User: What is the target, and where does the binder sit?

Reply: It is a WYL domain-containing protein from Myxococcota, possibly just one domain of it. The site is mostly helical, with hydrophobic side chains bordered by arginines.

User: Here is the target: MSDSFVRYLLLLREIPTAPKHVDTATLARRLKDHGICVTRRTIQRDLERLSSRLPLHCNDASKPYAWAWHEGGGESFRALVLRVAKHVER

And the starting 87-residue minibinder: MKKSLKKFFKALEKILKRIEKRLKRKGVSKKKRKKILKLIKKVKKAAKKFKKASKESDNPDDEGVEEKGEDLFDAIIDLFKEIDKLQ

A model of the two together, with the target as the first chain:
Amino acid sequence: MSDSFVRYLLLLREIPTAPKHVDTATLARRLKDHGICVTRRTIQRDLERLSSRLPLHCNDASKPYAWAWHEGGGESFRALVLRVAKHVER
Amino acid sequence: MKKSLKKFFKALEKILKRIEKRLKRKGVSKKKRKKILKLIKKVKKAAKKFKKASKESDNPDDEGVEEKGEDLFDAIIDLFKEIDKLQ
């Protein structure tokens, strides 16, 4: 199975809408709960790549870095992710 | 192919059919309908390729499966960016 495909969906599901943020350490822990063991560095790279296509924001004022969806951004795509991500869970 | 992916593809297919039905409503311009139908076709093609690659990946050549999965993900993003513009 494609690790990045499943990982992307589960990551995007776990990211809140601003002003709430979630840090990469918390994301790593949540992915581990779904059987995906990846480093915070991998998660940061994933989200940086995704942010080139999706309205994601990174708060990099301190570590660990924290991510959020921009308010009002990607509503239909986020709804899709929530609807289908449950089908790729363990 | 894992059961979880089978359910995902079934859910995706249902979503695409719903979008196609919405495009028949009179509030959607012919130009927008054509653009979105083209993007739906792209998603369907990428899903088919990803399904095929996933079935054939019994060995360490998983890079092809990863590429097909990313292609599908990108196609879905493109489609839903246009869907968001309909609102």

How are swaps judged?

Reply: Each variant is compared with the current lead, initially the starting design. All structures and outcomes here are computed, with nothing measured in a laboratory.

User: What do Leu5Trp and Ile77Phe do together?

Reply: Predicted binding is sharply reduced, and no reliable pose emerges. In the lead, binder Leu5 touches target Met1, while Ile77 nestles against target Arg53, Leu54 and Phe77. Either larger ring might crowd the interface.

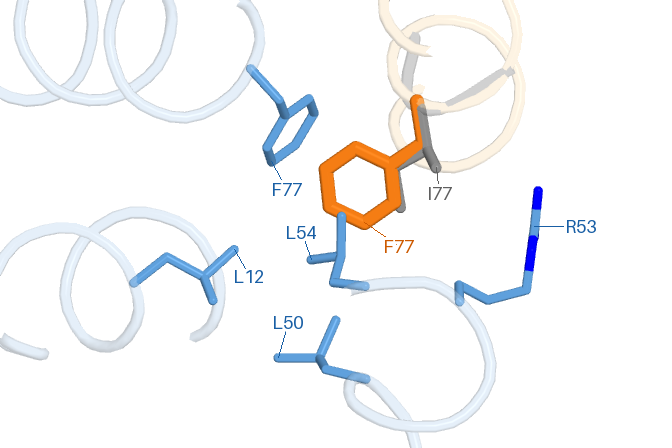
Ile77Phe, overlaid on the earlier design's pose near target Arg53, Leu54 and Phe77, with the old side chain gray, the new orange and target residues blue. These views use one predicted model apiece and draw its polar contacts as dashes; the description keeps to bonds found in a majority of the models.

User: What about Phe80Lys?

Reply: It is expected to hurt badly, leaving the binder's placement uncertain. Phe80, in the binder's third helix, covers target Ser76, Phe77 and Leu80. That largely greasy patch probably accommodates a charge poorly.

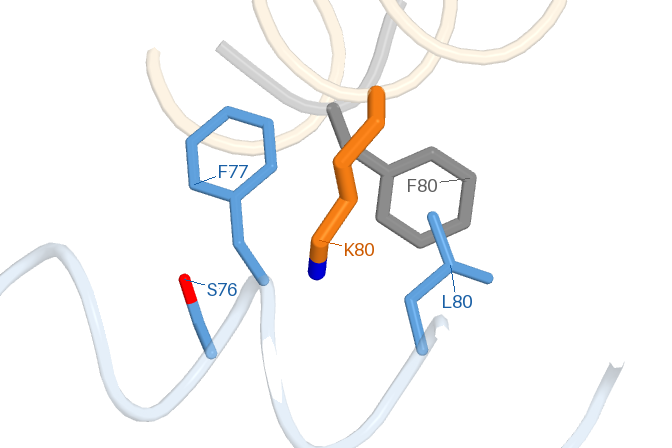
Phe80Lys beside target Ser76, Phe77 and Leu80.

User: And Ala11Leu with Phe80Ile?

Reply: Predicted binding is reduced. Leu11 presses against target Val84 and His87, which alanine only grazes, and Ile80 keeps the phenylalanine's partners. However, binder Lys7 loses target His87. Either extra bulk at 11 or the missing ring at 80 could be responsible.

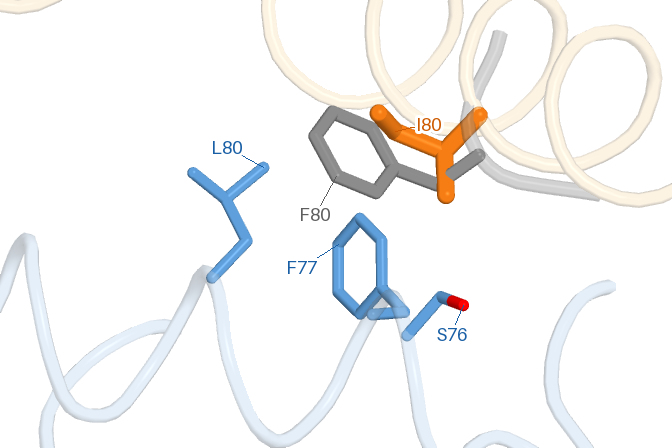
Phe80Ile beside target Ser76, Phe77 and Leu80.

User: How does Leu5Ile with Lys7Tyr fare?

Reply: Predicted binding falls steeply, with no dependable pose. The original first-helix residues touch target Met1 and His87, respectively. Such modest contacts don't explain so large a drop.

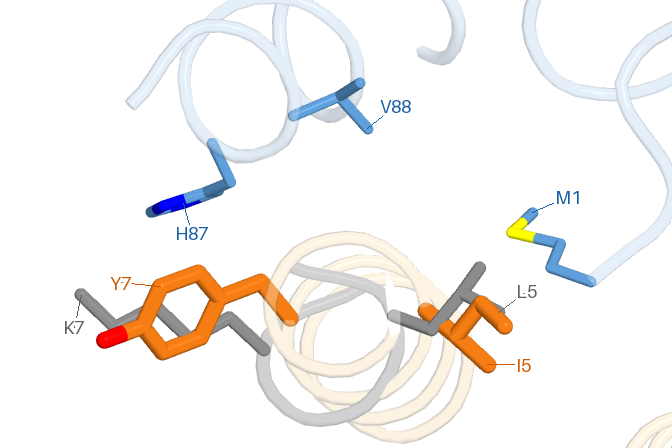
Leu5Ile and Lys7Tyr near target Met1, His87 and Val88.

User: Suppose Lys7Gln accompanies Ile77Phe?

Reply: Again predicted binding is greatly reduced, and the pose is unresolved. Both variants containing Ile77Phe fare this way, suggesting a ring fits poorly beside target Leu54 and Phe77, though neither tests that swap alone.

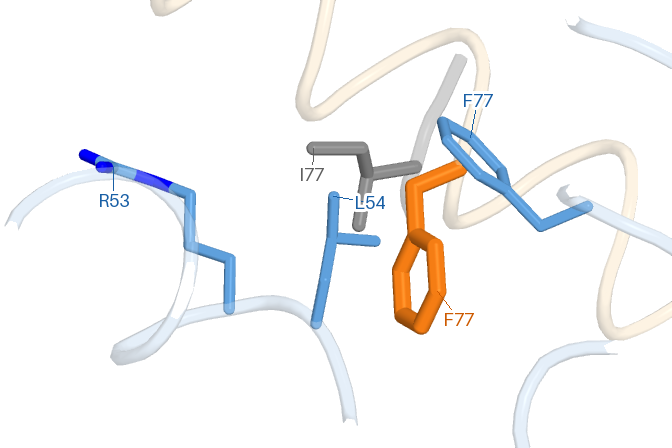
Ile77Phe near target Arg53, Leu54 and Phe77.

User: What happens with Val65Leu and Asp74Lys?

Reply: The pair is expected to hurt severely, and no trustworthy pose remains. In the lead, Val65 touches target Ser2 and Asp74 forms a salt bridge with target Arg53. Lysine would turn that attraction into repulsion, a plausible cause, though Leu65 may contribute.

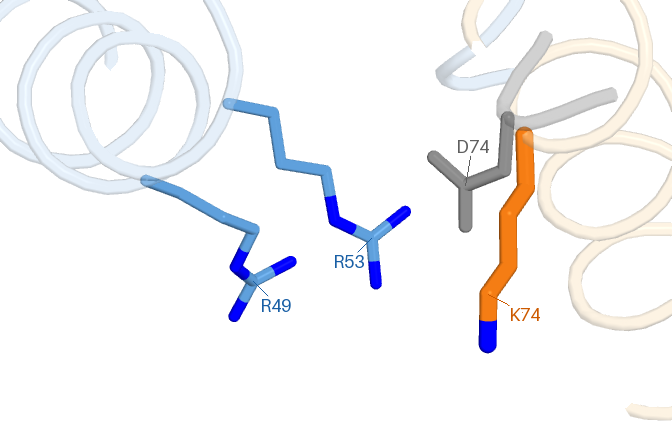
Asp74Lys near target Arg49 and Arg53.

User: And Lys7Glu alone?

Reply: It reduces predicted binding. Glutamate lies against target His87 just as lysine does, while binder Asp84 loses its packing against target Ser76. The local contacts offer no clear explanation.

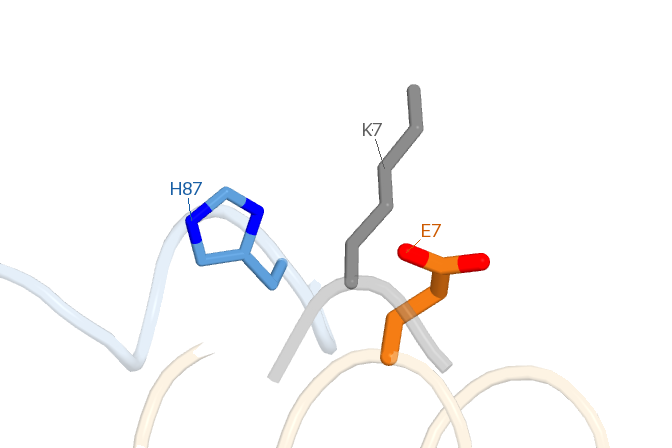
Lys7Glu beside target His87.

User: What does Phe8Ala do?

Reply: Predicted binding is improved, making this the current lead. Phe8, in the binder's first helix, rests on target Phe5, Leu9, Val84 and Val88, whereas alanine only brushes Val84, His87 and Val88. Elsewhere, binder Phe50 shifts from target Ser2 to Asp3, and Glu66 gains a salt bridge with target Arg7. Removing the ring may let the binder settle more comfortably.

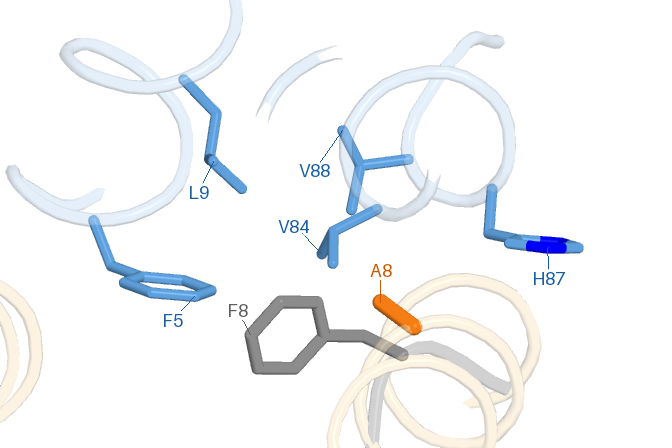
Phe8Ala near target Phe5, Leu9, Val84, His87 and Val88.

User: How about Ile15Thr?

Reply: Predicted binding is essentially unchanged, so the lead stays. Isoleucine touches target Leu80 and Arg83, while the smaller threonine keeps only Leu80. Binder Leu12 now reaches Leu80 too, perhaps compensating.

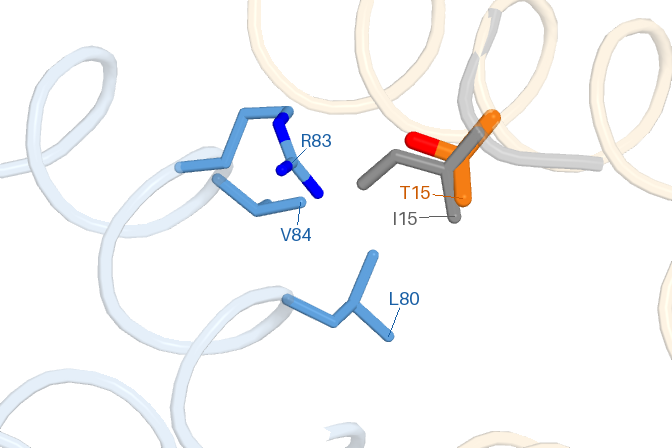
Ile15Thr near target Leu80, Arg83 and Val84.

User: What comes of Glu66Ala with Phe80Asp?

Reply: Together they are expected to hurt greatly. Ala66 gives up the hydrogen bonds to target Ser4 and the salt bridge to Arg7. Asp80 hydrogen-bonds to target Ser76 and the Phe77 backbone but loses Leu80. Those bonds may not repay placing a charge on a hydrophobic surface, although either swap could drive the loss.

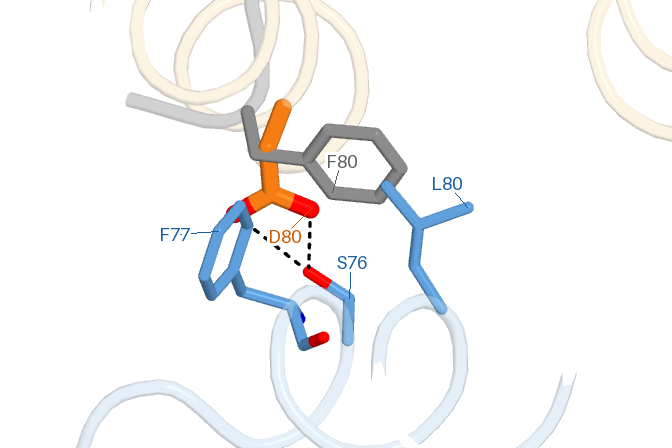
Phe80Asp beside target Ser76, Phe77 and Leu80.

User: And Ala8Phe with Phe73Leu?

Reply: Predicted binding drops sharply, without a credible pose. In the lead, binder Phe73 sits among target Phe5, Tyr8, Leu9, Leu12, Leu50 and Phe77. Restoring Phe8 undoes the earlier gain, but the starting design docks with it, so the lost pose points to leucine underfilling this pocket.

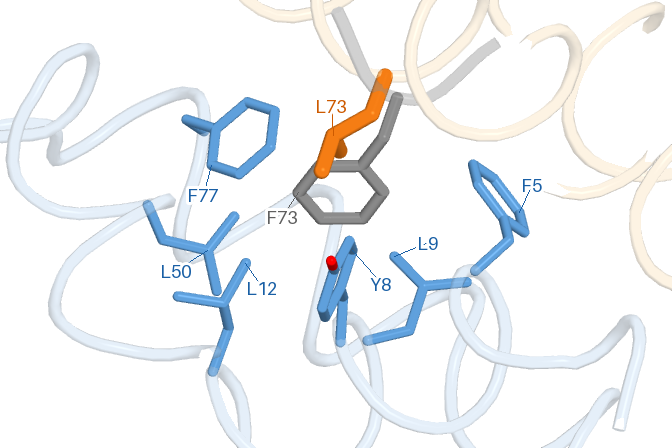
Phe73Leu amid target Phe5, Tyr8, Leu9, Leu12, Leu50 and Phe77.

User: What is the effect of Ile77Pro?

Reply: It is expected to hurt considerably. Proline keeps target Leu54 and Phe77 but loses Arg53, and binder Glu66 loses its bridge to target Arg7. Lacking a backbone amide hydrogen, proline probably disturbs the third helix, which carries most of the interface.

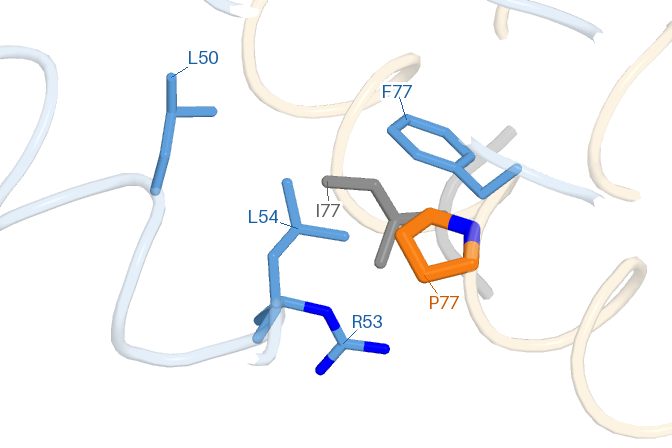
Ile77Pro near target Leu50, Arg53, Leu54 and Phe77.

User: What about Glu66Asn with Phe80Tyr?

Reply: This pair improves predicted binding and becomes the current lead. Asn66 retains the backbone-mediated hydrogen bonds with target Ser4 but drops the Arg7 salt bridge, which therefore seems dispensable. Tyr80 keeps an aromatic ring over target Ser76, Phe77 and Leu80. Neither gains a partner, so the source of the improvement is unclear.

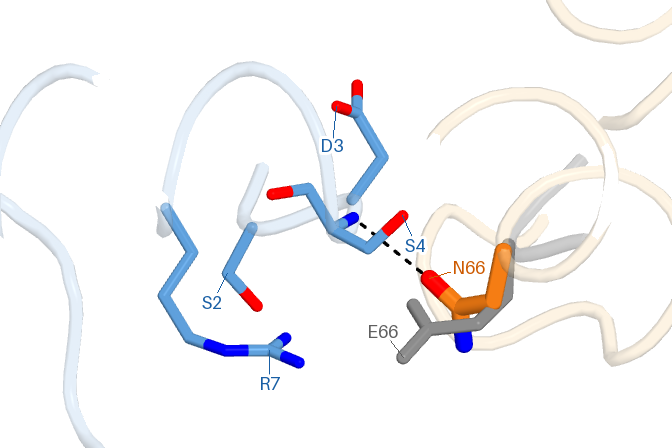
Glu66Asn near target Ser2, Asp3, Ser4 and Arg7.

User: How does Ile76Phe do?

Reply: Predicted binding is much reduced. Both side chains contact target Phe5, Phe77 and Leu80, but with phenylalanine, binder Glu70 loses its backbone hydrogen bond to target Ser4. The larger ring may nudge the helix out of position.

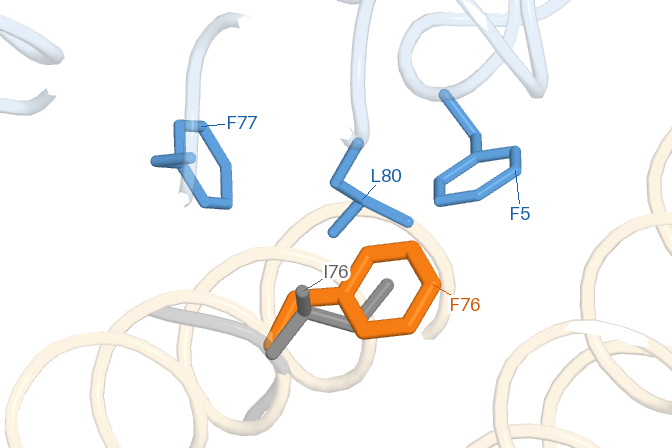
Ile76Phe against target Phe5, Phe77 and Leu80.

User: And Glu70Ser with Asp78Thr?

Reply: Predicted binding holds about level, and neither is kept. Ser70 preserves the backbone bond to target Ser4 while giving up Tyr8 and the Arg49 salt bridge. Thr78 replaces a salt bridge to target Arg53 with a hydrogen bond. These bridges seem to add little, perhaps because water competes for them.

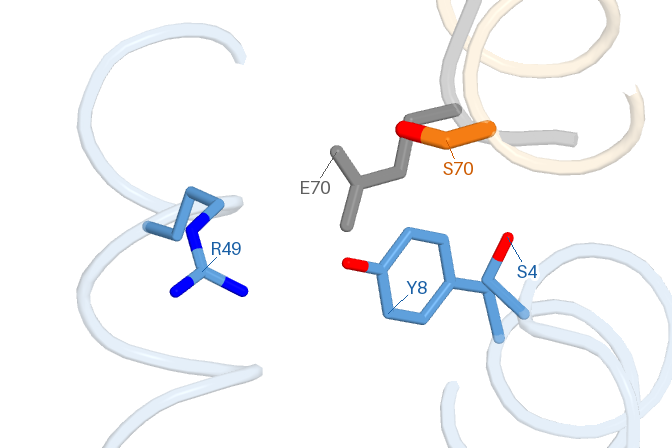
Glu70Ser near target Ser4, Tyr8 and Arg49.

User: What does Leu5Met change?

Reply: Predicted binding is effectively unchanged, so the lead keeps leucine. Methionine settles against target Phe5 and Val6, which leucine only skims. Meanwhile binder Asp74 loses a salt bridge to target Arg49, possibly offsetting the closer fit.

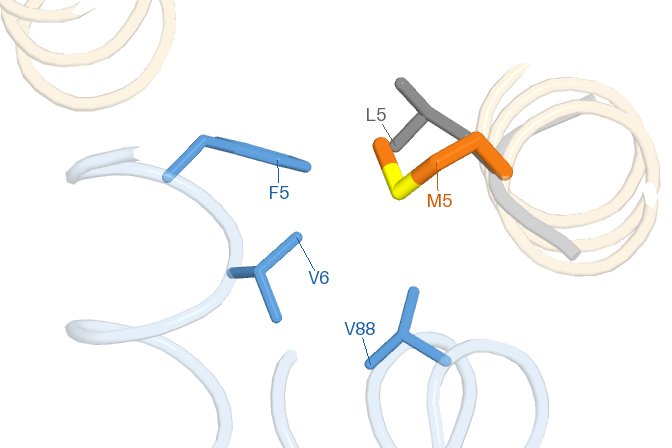
Leu5Met near target Phe5, Val6 and Val88.

User: Suppose Arg18Glu is combined with Asn66Arg?

Reply: The combination is expected to hurt. Glu18 turns a like-charge encounter with target Arg83 into a salt bridge, but Arg66 brings positive charge near target Arg7 and loses part of its hold on Ser4. The cost at 66 may outweigh any benefit at 18, though neither is tested alone.

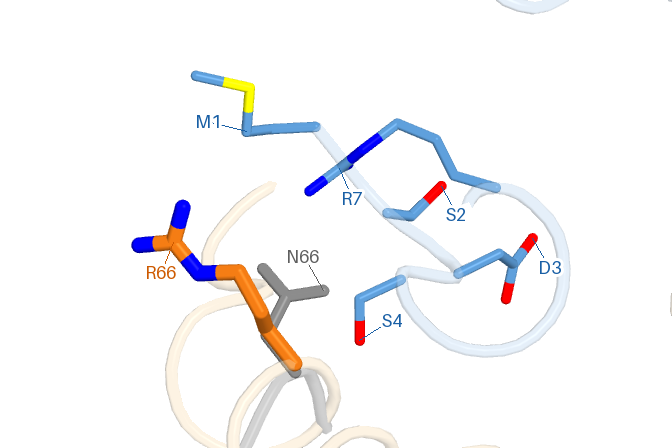
Asn66Arg near target Ser2, Asp3, Ser4 and Arg7.

User: And Phe50Tyr with Asp62Leu?

Reply: They are expected to help, and this variant becomes the current lead. Tyr50, in the binder's second helix, keeps phenylalanine's contacts with target Asp3 and Phe5 and adds a hydrogen bond to Asp3. Position 62 has no persistent target contact before or after. The new hydroxyl is a plausible explanation, but Leu62 could act indirectly.

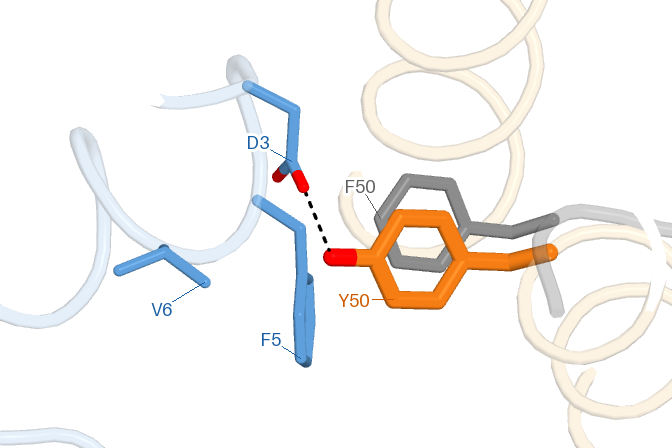
Phe50Tyr near target Asp3, Phe5 and Val6.

User: Which design comes out best overall?

Reply: The one carrying Phe8Ala, Phe50Tyr, Asp62Leu, Glu66Asn and Phe80Tyr. Its predicted binding is far better than the starting design's, and its interface is modelled with confidence.

Its sequence is: MKKSLKKAFKALEKILKRIEKRLKRKGVSKKKRKKILKLIKKVKKAAKKYKKASKESDNPDLEGVNEKGEDLFDAIIDLYKEIDKLQ

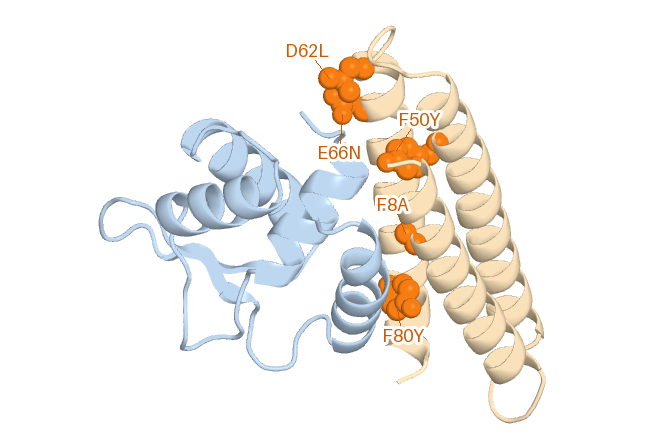
The final complex, with the target pale blue, the binder pale orange and side chains differing from the start as orange spheres.

User: So what does this target want from a binder?

Reply: The predictions favor a closely fitted hydrophobic face on the binder's third helix: Phe73 in the pocket lined by target Phe5, Tyr8, Leu9, Leu12, Leu50 and Phe77, isoleucines at 76 and 77, and an aromatic ring at 80 over target Phe77 and Leu80. At binder position 8, small alanine is preferred to phenylalanine.

Around that core, they favor keeping Lys7 by target His87, Asp74 by target Arg53 and the backbone bonds to target Ser4. Tyr50 and Asn66 suit the target's N-terminal end, though each arrives with a second swap. Binder positions 15, 70 and 78 tolerate small polar residues.

The predictions argue against charge at binder position 80, proline at 77 and a ring at 76. Less certainly, because the evidence comes from paired swaps, they disfavor a ring at 77, a smaller side chain at 73, and positive charge at 66 or 74, facing the target's arginines.